User: The target is the bacterial large ribosomal subunit protein uL24.

Target sequence: MAEKFKIKKGDKVVVLTGKDKGRSGEVLRMLRAEHRALVQGVNMVKRHTRPSSGNQGGIIEKEAPIHISNLALADPKDGKPSRVGFRTLEDGRKVRFAKRSGEVIDL

Starting nanobody: QLQLVESGGGLVQAGGSMRLSCAASRNIEYDIVGWHRQAPGKQRELVAKILSSLEIYADSVKGRFTISRDNTKNTVYLQMNSLKVEDTAVYYCAAARTIEDDPYWGQGTQVTVSS

In silico complex, binder last:
Amino acid sequence: MAEKFKIKKGDKVVVLTGKDKGRSGEVLRMLRAEHRALVQGVNMVKRHTRPSSGNQGGIIEKEAPIHISNLALADPKDGKPSRVGFRTLEDGRKVRFAKRSGEVIDL
Amino acid sequence: QLQLVESGGGLVQAGGSMRLSCAASRNIEYDIVGWHRQAPGKQRELVAKILSSLEIYADSVKGRFTISRDNTKNTVYLQMNSLKVEDTAVYYCAAARTIEDDPYWGQGTQVTVSS
């Protein structure tokens, strides 16, 4: 049984495989039903925008979805890929931390 | 191809402040960007870097230096406060597309902190 993926919107992640391997970006949106995410600056594709009133249209680059198995949390210590753990702080808050460095993710 | 040009270095008294700039020849919004320094007779060392929006600092500069980026100008900054004589070095701007790539380097700018 695979471990649950613990990445969420706003996380800084690193791409583990493919054409963007080693690229880092912020998770813009989770597509949970597909087990995919949009990550800023990752998996860029060109899209043709339609001309409209006051807009000539053109070609823009947008993030395409990437499967979450290809992502890892960027360790706050040095930006390297890390697994996510949970711990309870002294004030009672449950936070995520980077298992690699021990650094807290949830500020 | 990526060209990086540092500026803003010079002579400053200990306790003073200085801001370095690094102009890039293309958009570096999604690149890993940073500053390294090399003092005479020493190895080049990381000072600060931005990876996504993570700011990572060497322990020796935490609380004194701040890295930032202006994507509209393709420029990376290093604000250096409370400067010490041991901060004297040539400062290099660095950028890479991924953590796997060797970075591109600027030519460097000299920072000299006098007591």

Advisor: All structures and effects on binding here are computed predictions, not measurements.

User: Numbering sequentially along each chain, what does L54→V in the binder's CDR2 do?

Advisor: It ranks far lower than the start. L54 rests against target K12, A74 and P76, whereas the valine variant has no reliable pose. Valine is also hydrophobic but shorter, so it may not span that patch. The start remains the template, the best design so far.

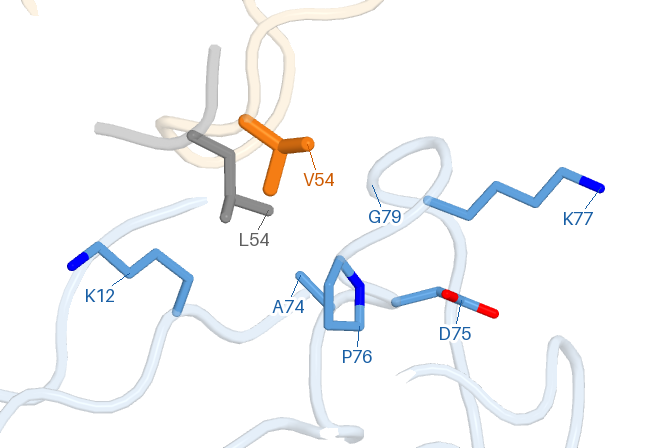
L54→V, with the old side chain gray, the new one orange, and target K12, A74, D75, P76, K77 and G79 blue. Only one of the repeated predictions is pictured each time, with dashes for its possible hydrogen bonds; the text goes by what most predictions agree on, which may be fewer bonds.

User: What about I56→N, also in CDR2?

Advisor: This ranks far lower too. I56 lies against K77 and D78 in a target loop, and with asparagine the binder cannot be placed confidently. Even charged residues have nonpolar carbons, which may suit isoleucine better than a polar amide.

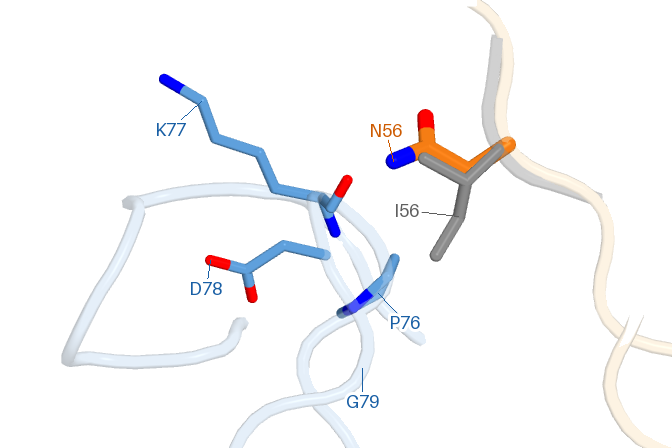
I56→N, overlaid on the template's pose beside target P76, K77, D78 and G79.

User: How does T98→E in CDR3 fare?

Advisor: Far lower than the template. T98 touches target K21, G22 and R23. Glutamate might seem a match for those basic neighbours, but no dependable pose emerges to show any such pairing.

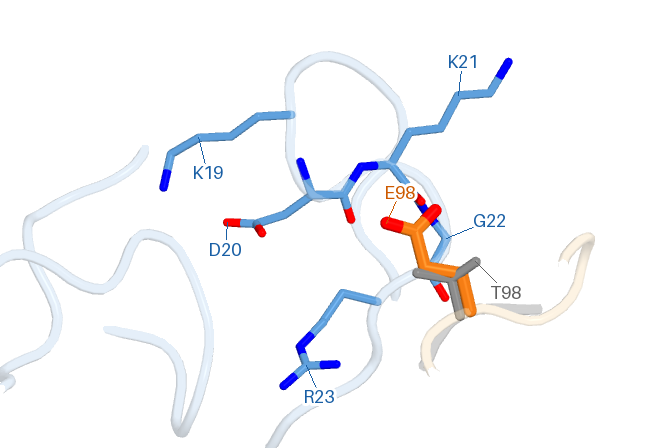
T98→E, overlaid on the template's pose near target K21, G22 and R23.

User: And Y30→H in CDR1?

Advisor: That replacement ranks lower. Y30 leans on target Q40 and G41, while the histidine variant's placement is uncertain. A smaller, more polar ring may cover this loop less well.

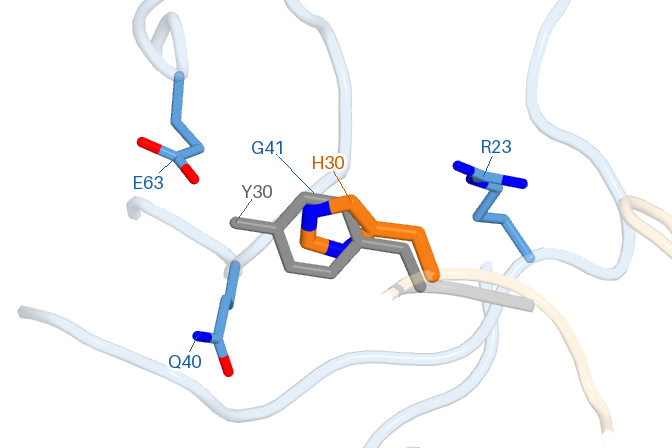
Y30→H, overlaid on the template's pose with target R23, Q40, G41 and E63.

User: What happens with L51→W in CDR2?

Advisor: The design ranks far lower. L51 sits against target S24 and G79, and tryptophan leaves the complex without a clear arrangement. Its double ring may be too bulky for the space.

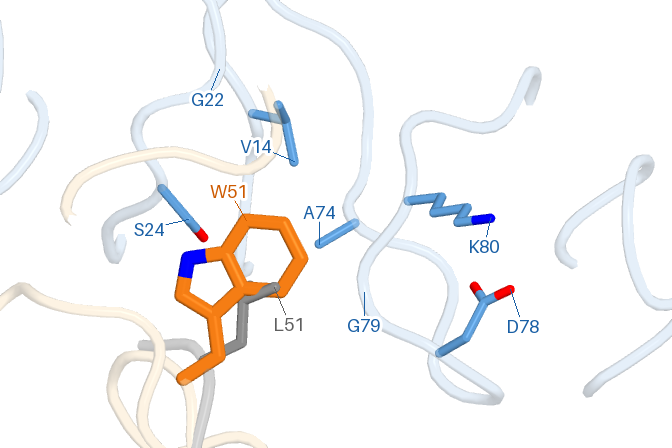
L51→W among target residues including S24, A74, D78 and G79.

User: And L51→I at the same position?

Advisor: It ranks lower, though by less than tryptophan. No trustworthy pose shows whether the contacts with target S24 and G79 survive. Isoleucine matches leucine in size but branches nearer the backbone, which suggests that shape matters here as well as bulk.

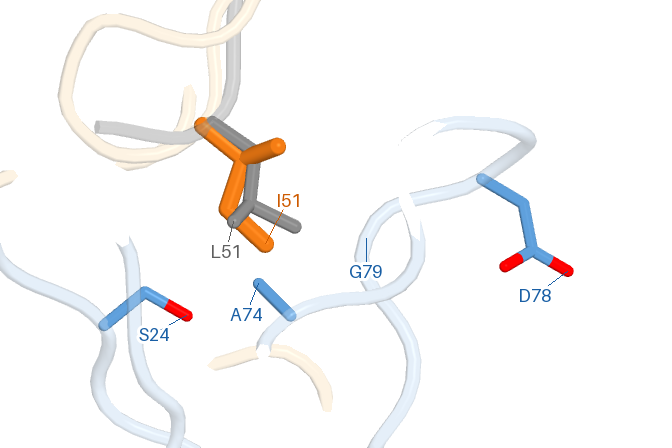
L51→I beside target S24, A74, D78 and G79.

User: Where does T98→L land?

Advisor: Far lower, so the template is still the start. Threonine's fit against target K21, G22 and R23 gives way to an unresolved pose. Leucine and glutamate are both longer than threonine and lack its hydroxyl, and either difference could matter.

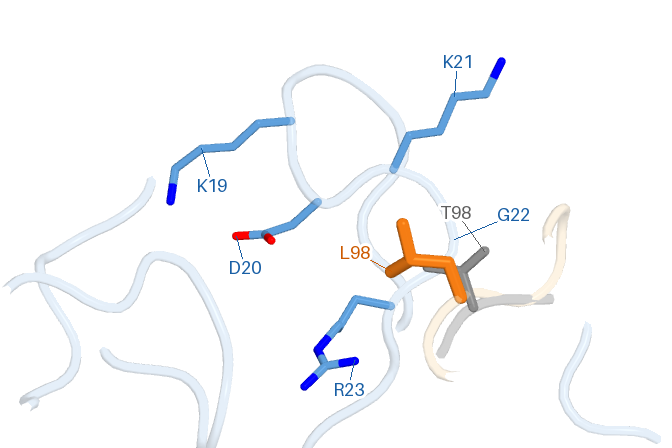
T98→L, overlaid on the template's pose near target K21, G22 and R23.

User: What does S52→A in CDR2 do?

Advisor: It ranks higher and becomes the template. S52 touches target K12 and G25, with hydrogen bonds to target S24 and the G25 backbone. Alanine gives up those bonds but nestles against K12, S24 and G25. Elsewhere, binder E100 gains a salt bridge with target K21. Burying a hydroxyl means stripping water from it, and serine's bonds may not repay that cost.

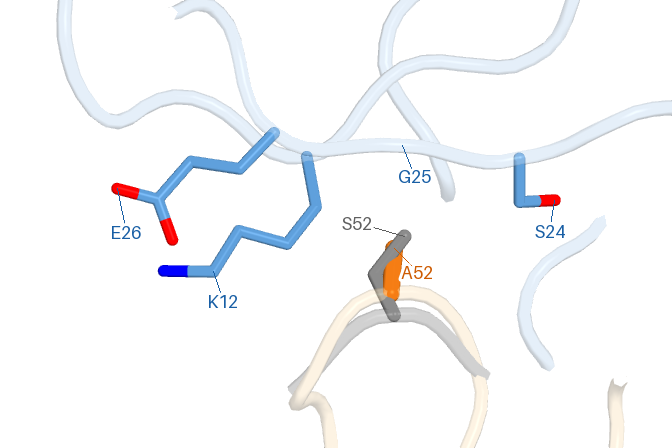
S52→A with target K12, S24, G25 and E26.

User: How about E100→L in CDR3?

Advisor: This step ranks higher, and L100 is carried forward with A52. Glutamate lies against target K21 and forms the salt bridge with it. Leucine loses the bridge but touches both K21 and target G22. Exposed salt bridges often contribute little, so nonpolar contact along the lysine and its neighbour may be worth more.

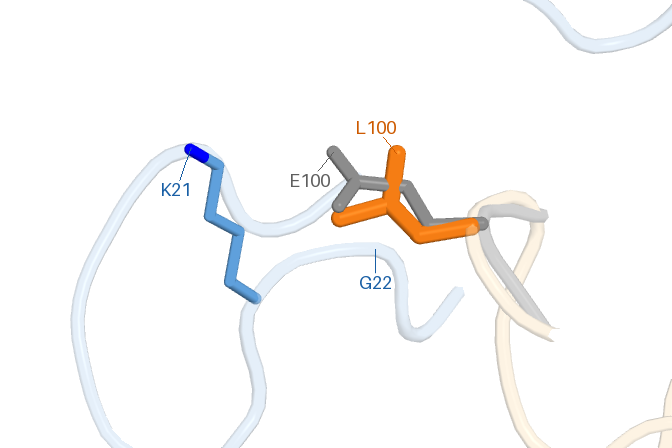
E100→L beside target K21 and G22.

User: What comes of L51→K on this template?

Advisor: A far lower ranking. Leucine contacts target S24 and G79, but the lysine variant finds no convincing pose. A long, charged side chain is probably ill suited to a spot that holds a compact nonpolar one.

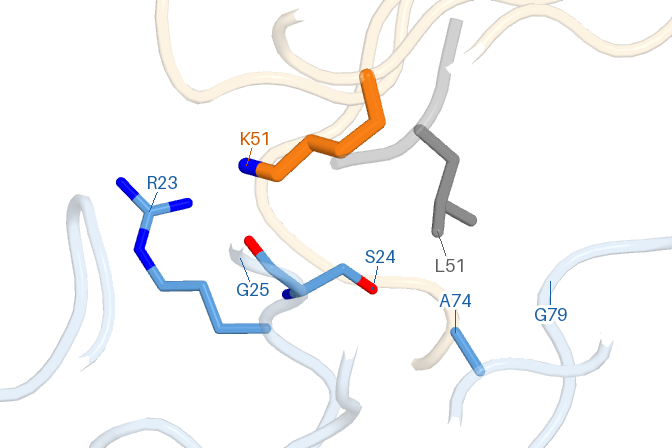
L51→K, overlaid on the template's pose near target R23, S24, A74 and G79.

User: And L51→F?

Advisor: Phenylalanine also ranks far lower. It keeps leucine's contacts with target S24 and G79 and adds target D78, so the contacts alone do not explain the drop. Together with tryptophan, isoleucine and lysine, it suggests a preference for leucine's particular shape.

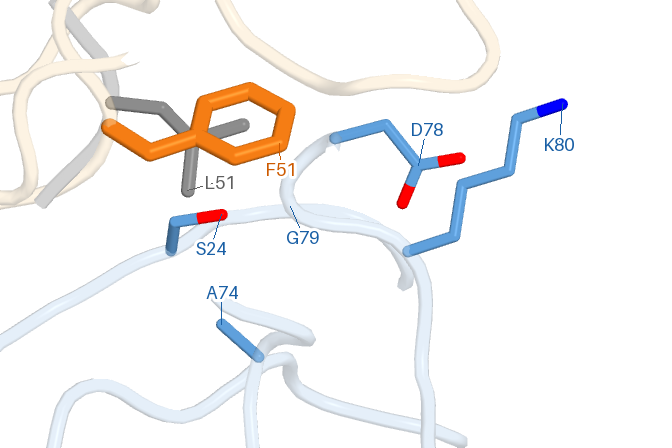
L51→F with target S24, A74, D78, G79 and K80.

User: How does S53→Y in CDR2 compare?

Advisor: It ranks far lower. In the template, S53 hydrogen-bonds to target E26. Tyrosine instead lies against target Q40 and hydrogen-bonds to it. The link to E26 may be the more useful one, or the ring may be hard to accommodate.

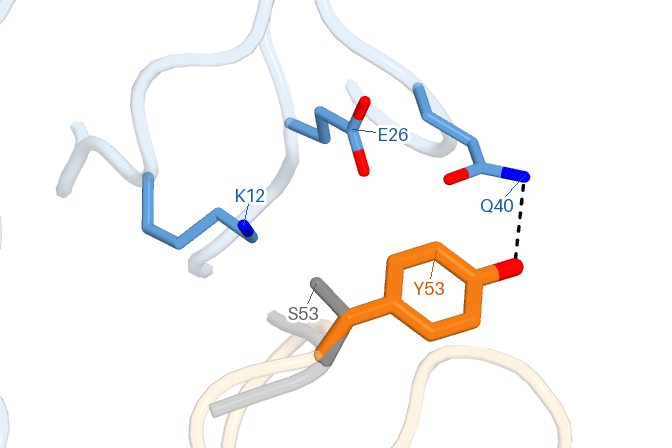
S53→Y near target K12, E26 and Q40.

User: What about A52→N?

Advisor: That step ranks far lower. Alanine fits against target K12, S24 and G25, while asparagine yields no reliable placement. Since alanine also outranks serine, this site seems to favor a small side chain without a polar group.

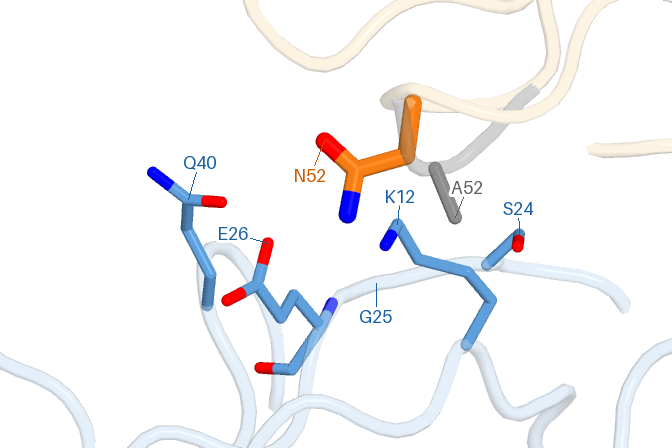
A52→N with target K12, S24, G25, E26 and Q40.

User: Where does L54→E rank?

Advisor: Far lower. In this template L54 touches target K12 and P76, and with glutamate the pose is uncertain despite the nearby lysine. Taken with valine, this suggests the position needs both reach and nonpolar character.

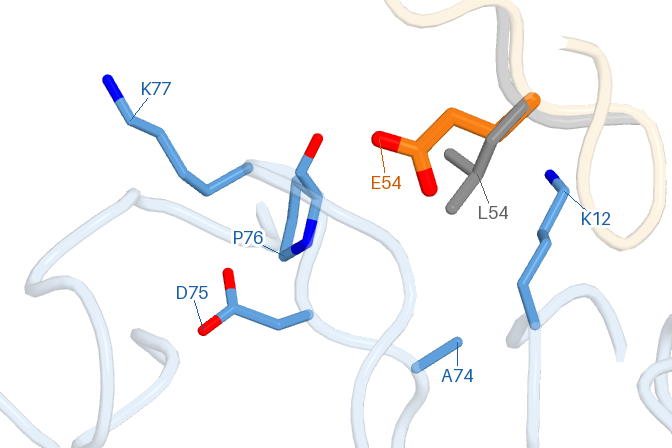
L54→E, overlaid on the template's pose near target K12, A74 and P76.

User: What does E29→R in CDR1 do?

Advisor: It ranks higher, and R29 joins A52 and L100 in the template. Glutamate has no consistent contact with the target, and arginine only grazes target Q40, so the contacts do not explain the gain. An indirect effect of the charge reversal is possible.

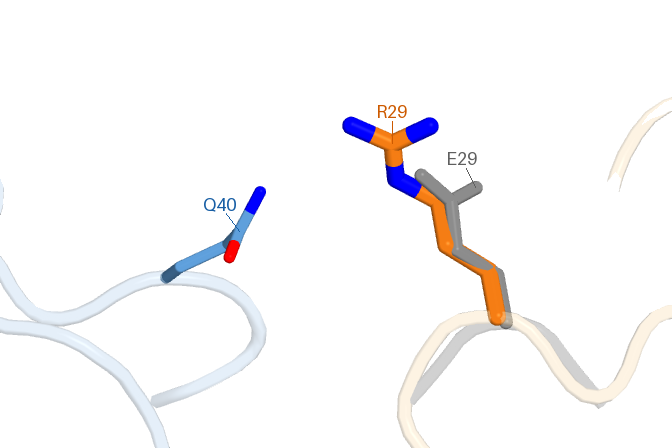
E29→R beside target Q40.

User: And Y30→F next door?

Advisor: The ranking is about unchanged, and the template keeps tyrosine. Phenylalanine covers the same target Q40 and G41, and a backbone hydrogen bond to target R23 appears. Given histidine's lower rank, the six-membered ring seems to matter more than tyrosine's hydroxyl.

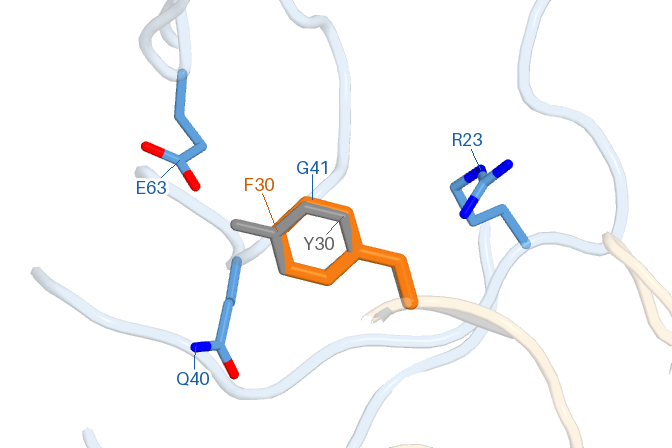
Y30→F with target R23, Q40, G41 and E63.

User: How does S53→Y fare with R29 in the binder?

Advisor: Again it ranks far lower. Tyrosine now touches target E26 as well as Q40, but still trades serine's hydrogen bond to E26 for one to Q40. Binder L54 also loses contact with target P76, hinting that the ring disturbs the neighbouring fit.

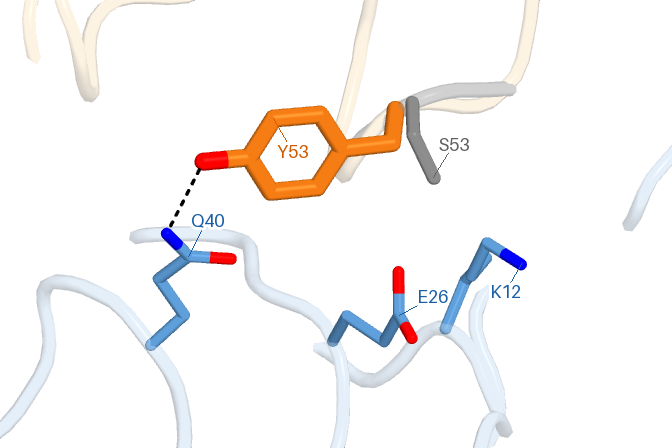
S53→Y in the R29 template, near target K12, E26 and Q40.

User: And A52→N on this template?

Advisor: Far lower, as before. Alanine's contacts with target K12, S24 and G25 give way to a poorly defined pose, consistent with too little room for a polar amide.

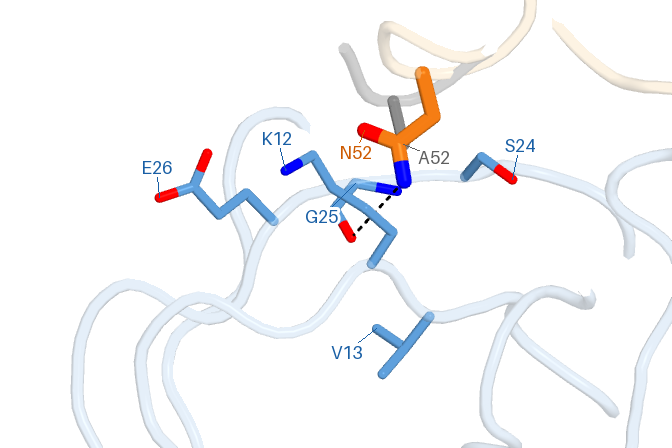
A52→N with target K12, V13, S24, G25 and E26.

User: What happens with T98→V?

Advisor: The variant ranks far lower. T98 here rests on target G22 and R23, and the valine design cannot be positioned with confidence. Valine has nearly threonine's shape, with a methyl in place of the hydroxyl. Glutamate and leucine lack that hydroxyl too, so it may be what matters, perhaps by supporting the CDR3 conformation, although it shows no hydrogen bond to the target.

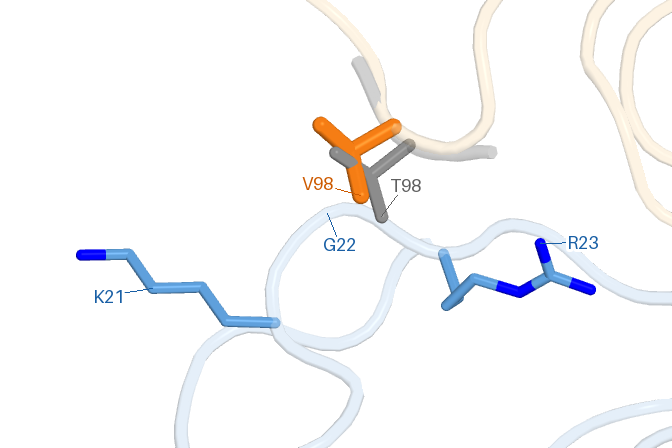
T98→V beside target K21, G22 and R23.

User: Which design is best overall?

Advisor: The one carrying E29→R/S52→A/E100→L. It ranks far higher than the start, and its predicted interface is moderately confident.

Final sequence: QLQLVESGGGLVQAGGSMRLSCAASRNIRYDIVGWHRQAPGKQRELVAKILASLEIYADSVKGRFTISRDNTKNTVYLQMNSLKVEDTAVYYCAAARTILDDPYWGQGTQVTVSS

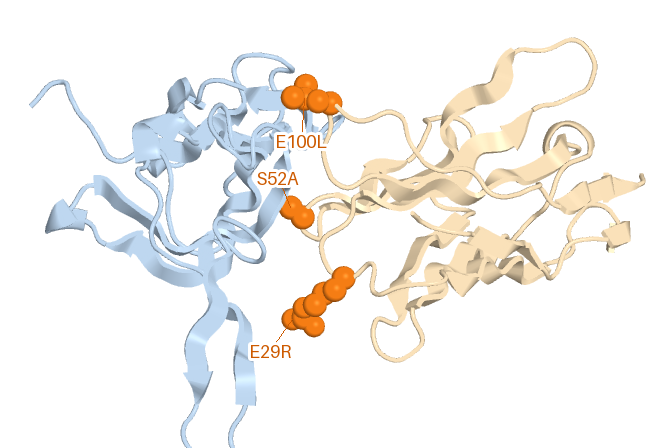
The whole final complex, with the target pale blue, the binder pale orange and the side chains of E29→R/S52→A/E100→L as orange spheres.

User: What does this target want from a binder?

Advisor: The predictions favor a closely fitted, mostly nonpolar CDR2. That means leucine at 51 against target S24 and G79, alanine at 52 against target K12, S24 and G25, leucine at 54 across target K12, A74 and P76, and isoleucine at 56 against target K77 and D78. Binder S53 adds a hydrogen bond to target E26, and binder K49 one to the backbone of target D78.

In CDR3 they favor threonine at 98 on target G22 and R23, and leucine over glutamate at 100 on target K21 and G22. Binder R97 and I99 make backbone hydrogen bonds with target R23 and G22 respectively, and I99 also touches target V14 and P81, though no step varies these residues or K49. In CDR1, tyrosine or phenylalanine at 30 suits target Q40 and G41, and arginine outranks glutamate at 29.

The predictions disfavor large rings at binder positions 51 and 53, charged or amide side chains in place of the nonpolar CDR2 contacts, and even conservative replacements at 51, 54 and 98. Although the target site is rich in lysine and arginine, glutamate ranks lower at every position where it is compared, so a close fit appears to count for more than opposite charge.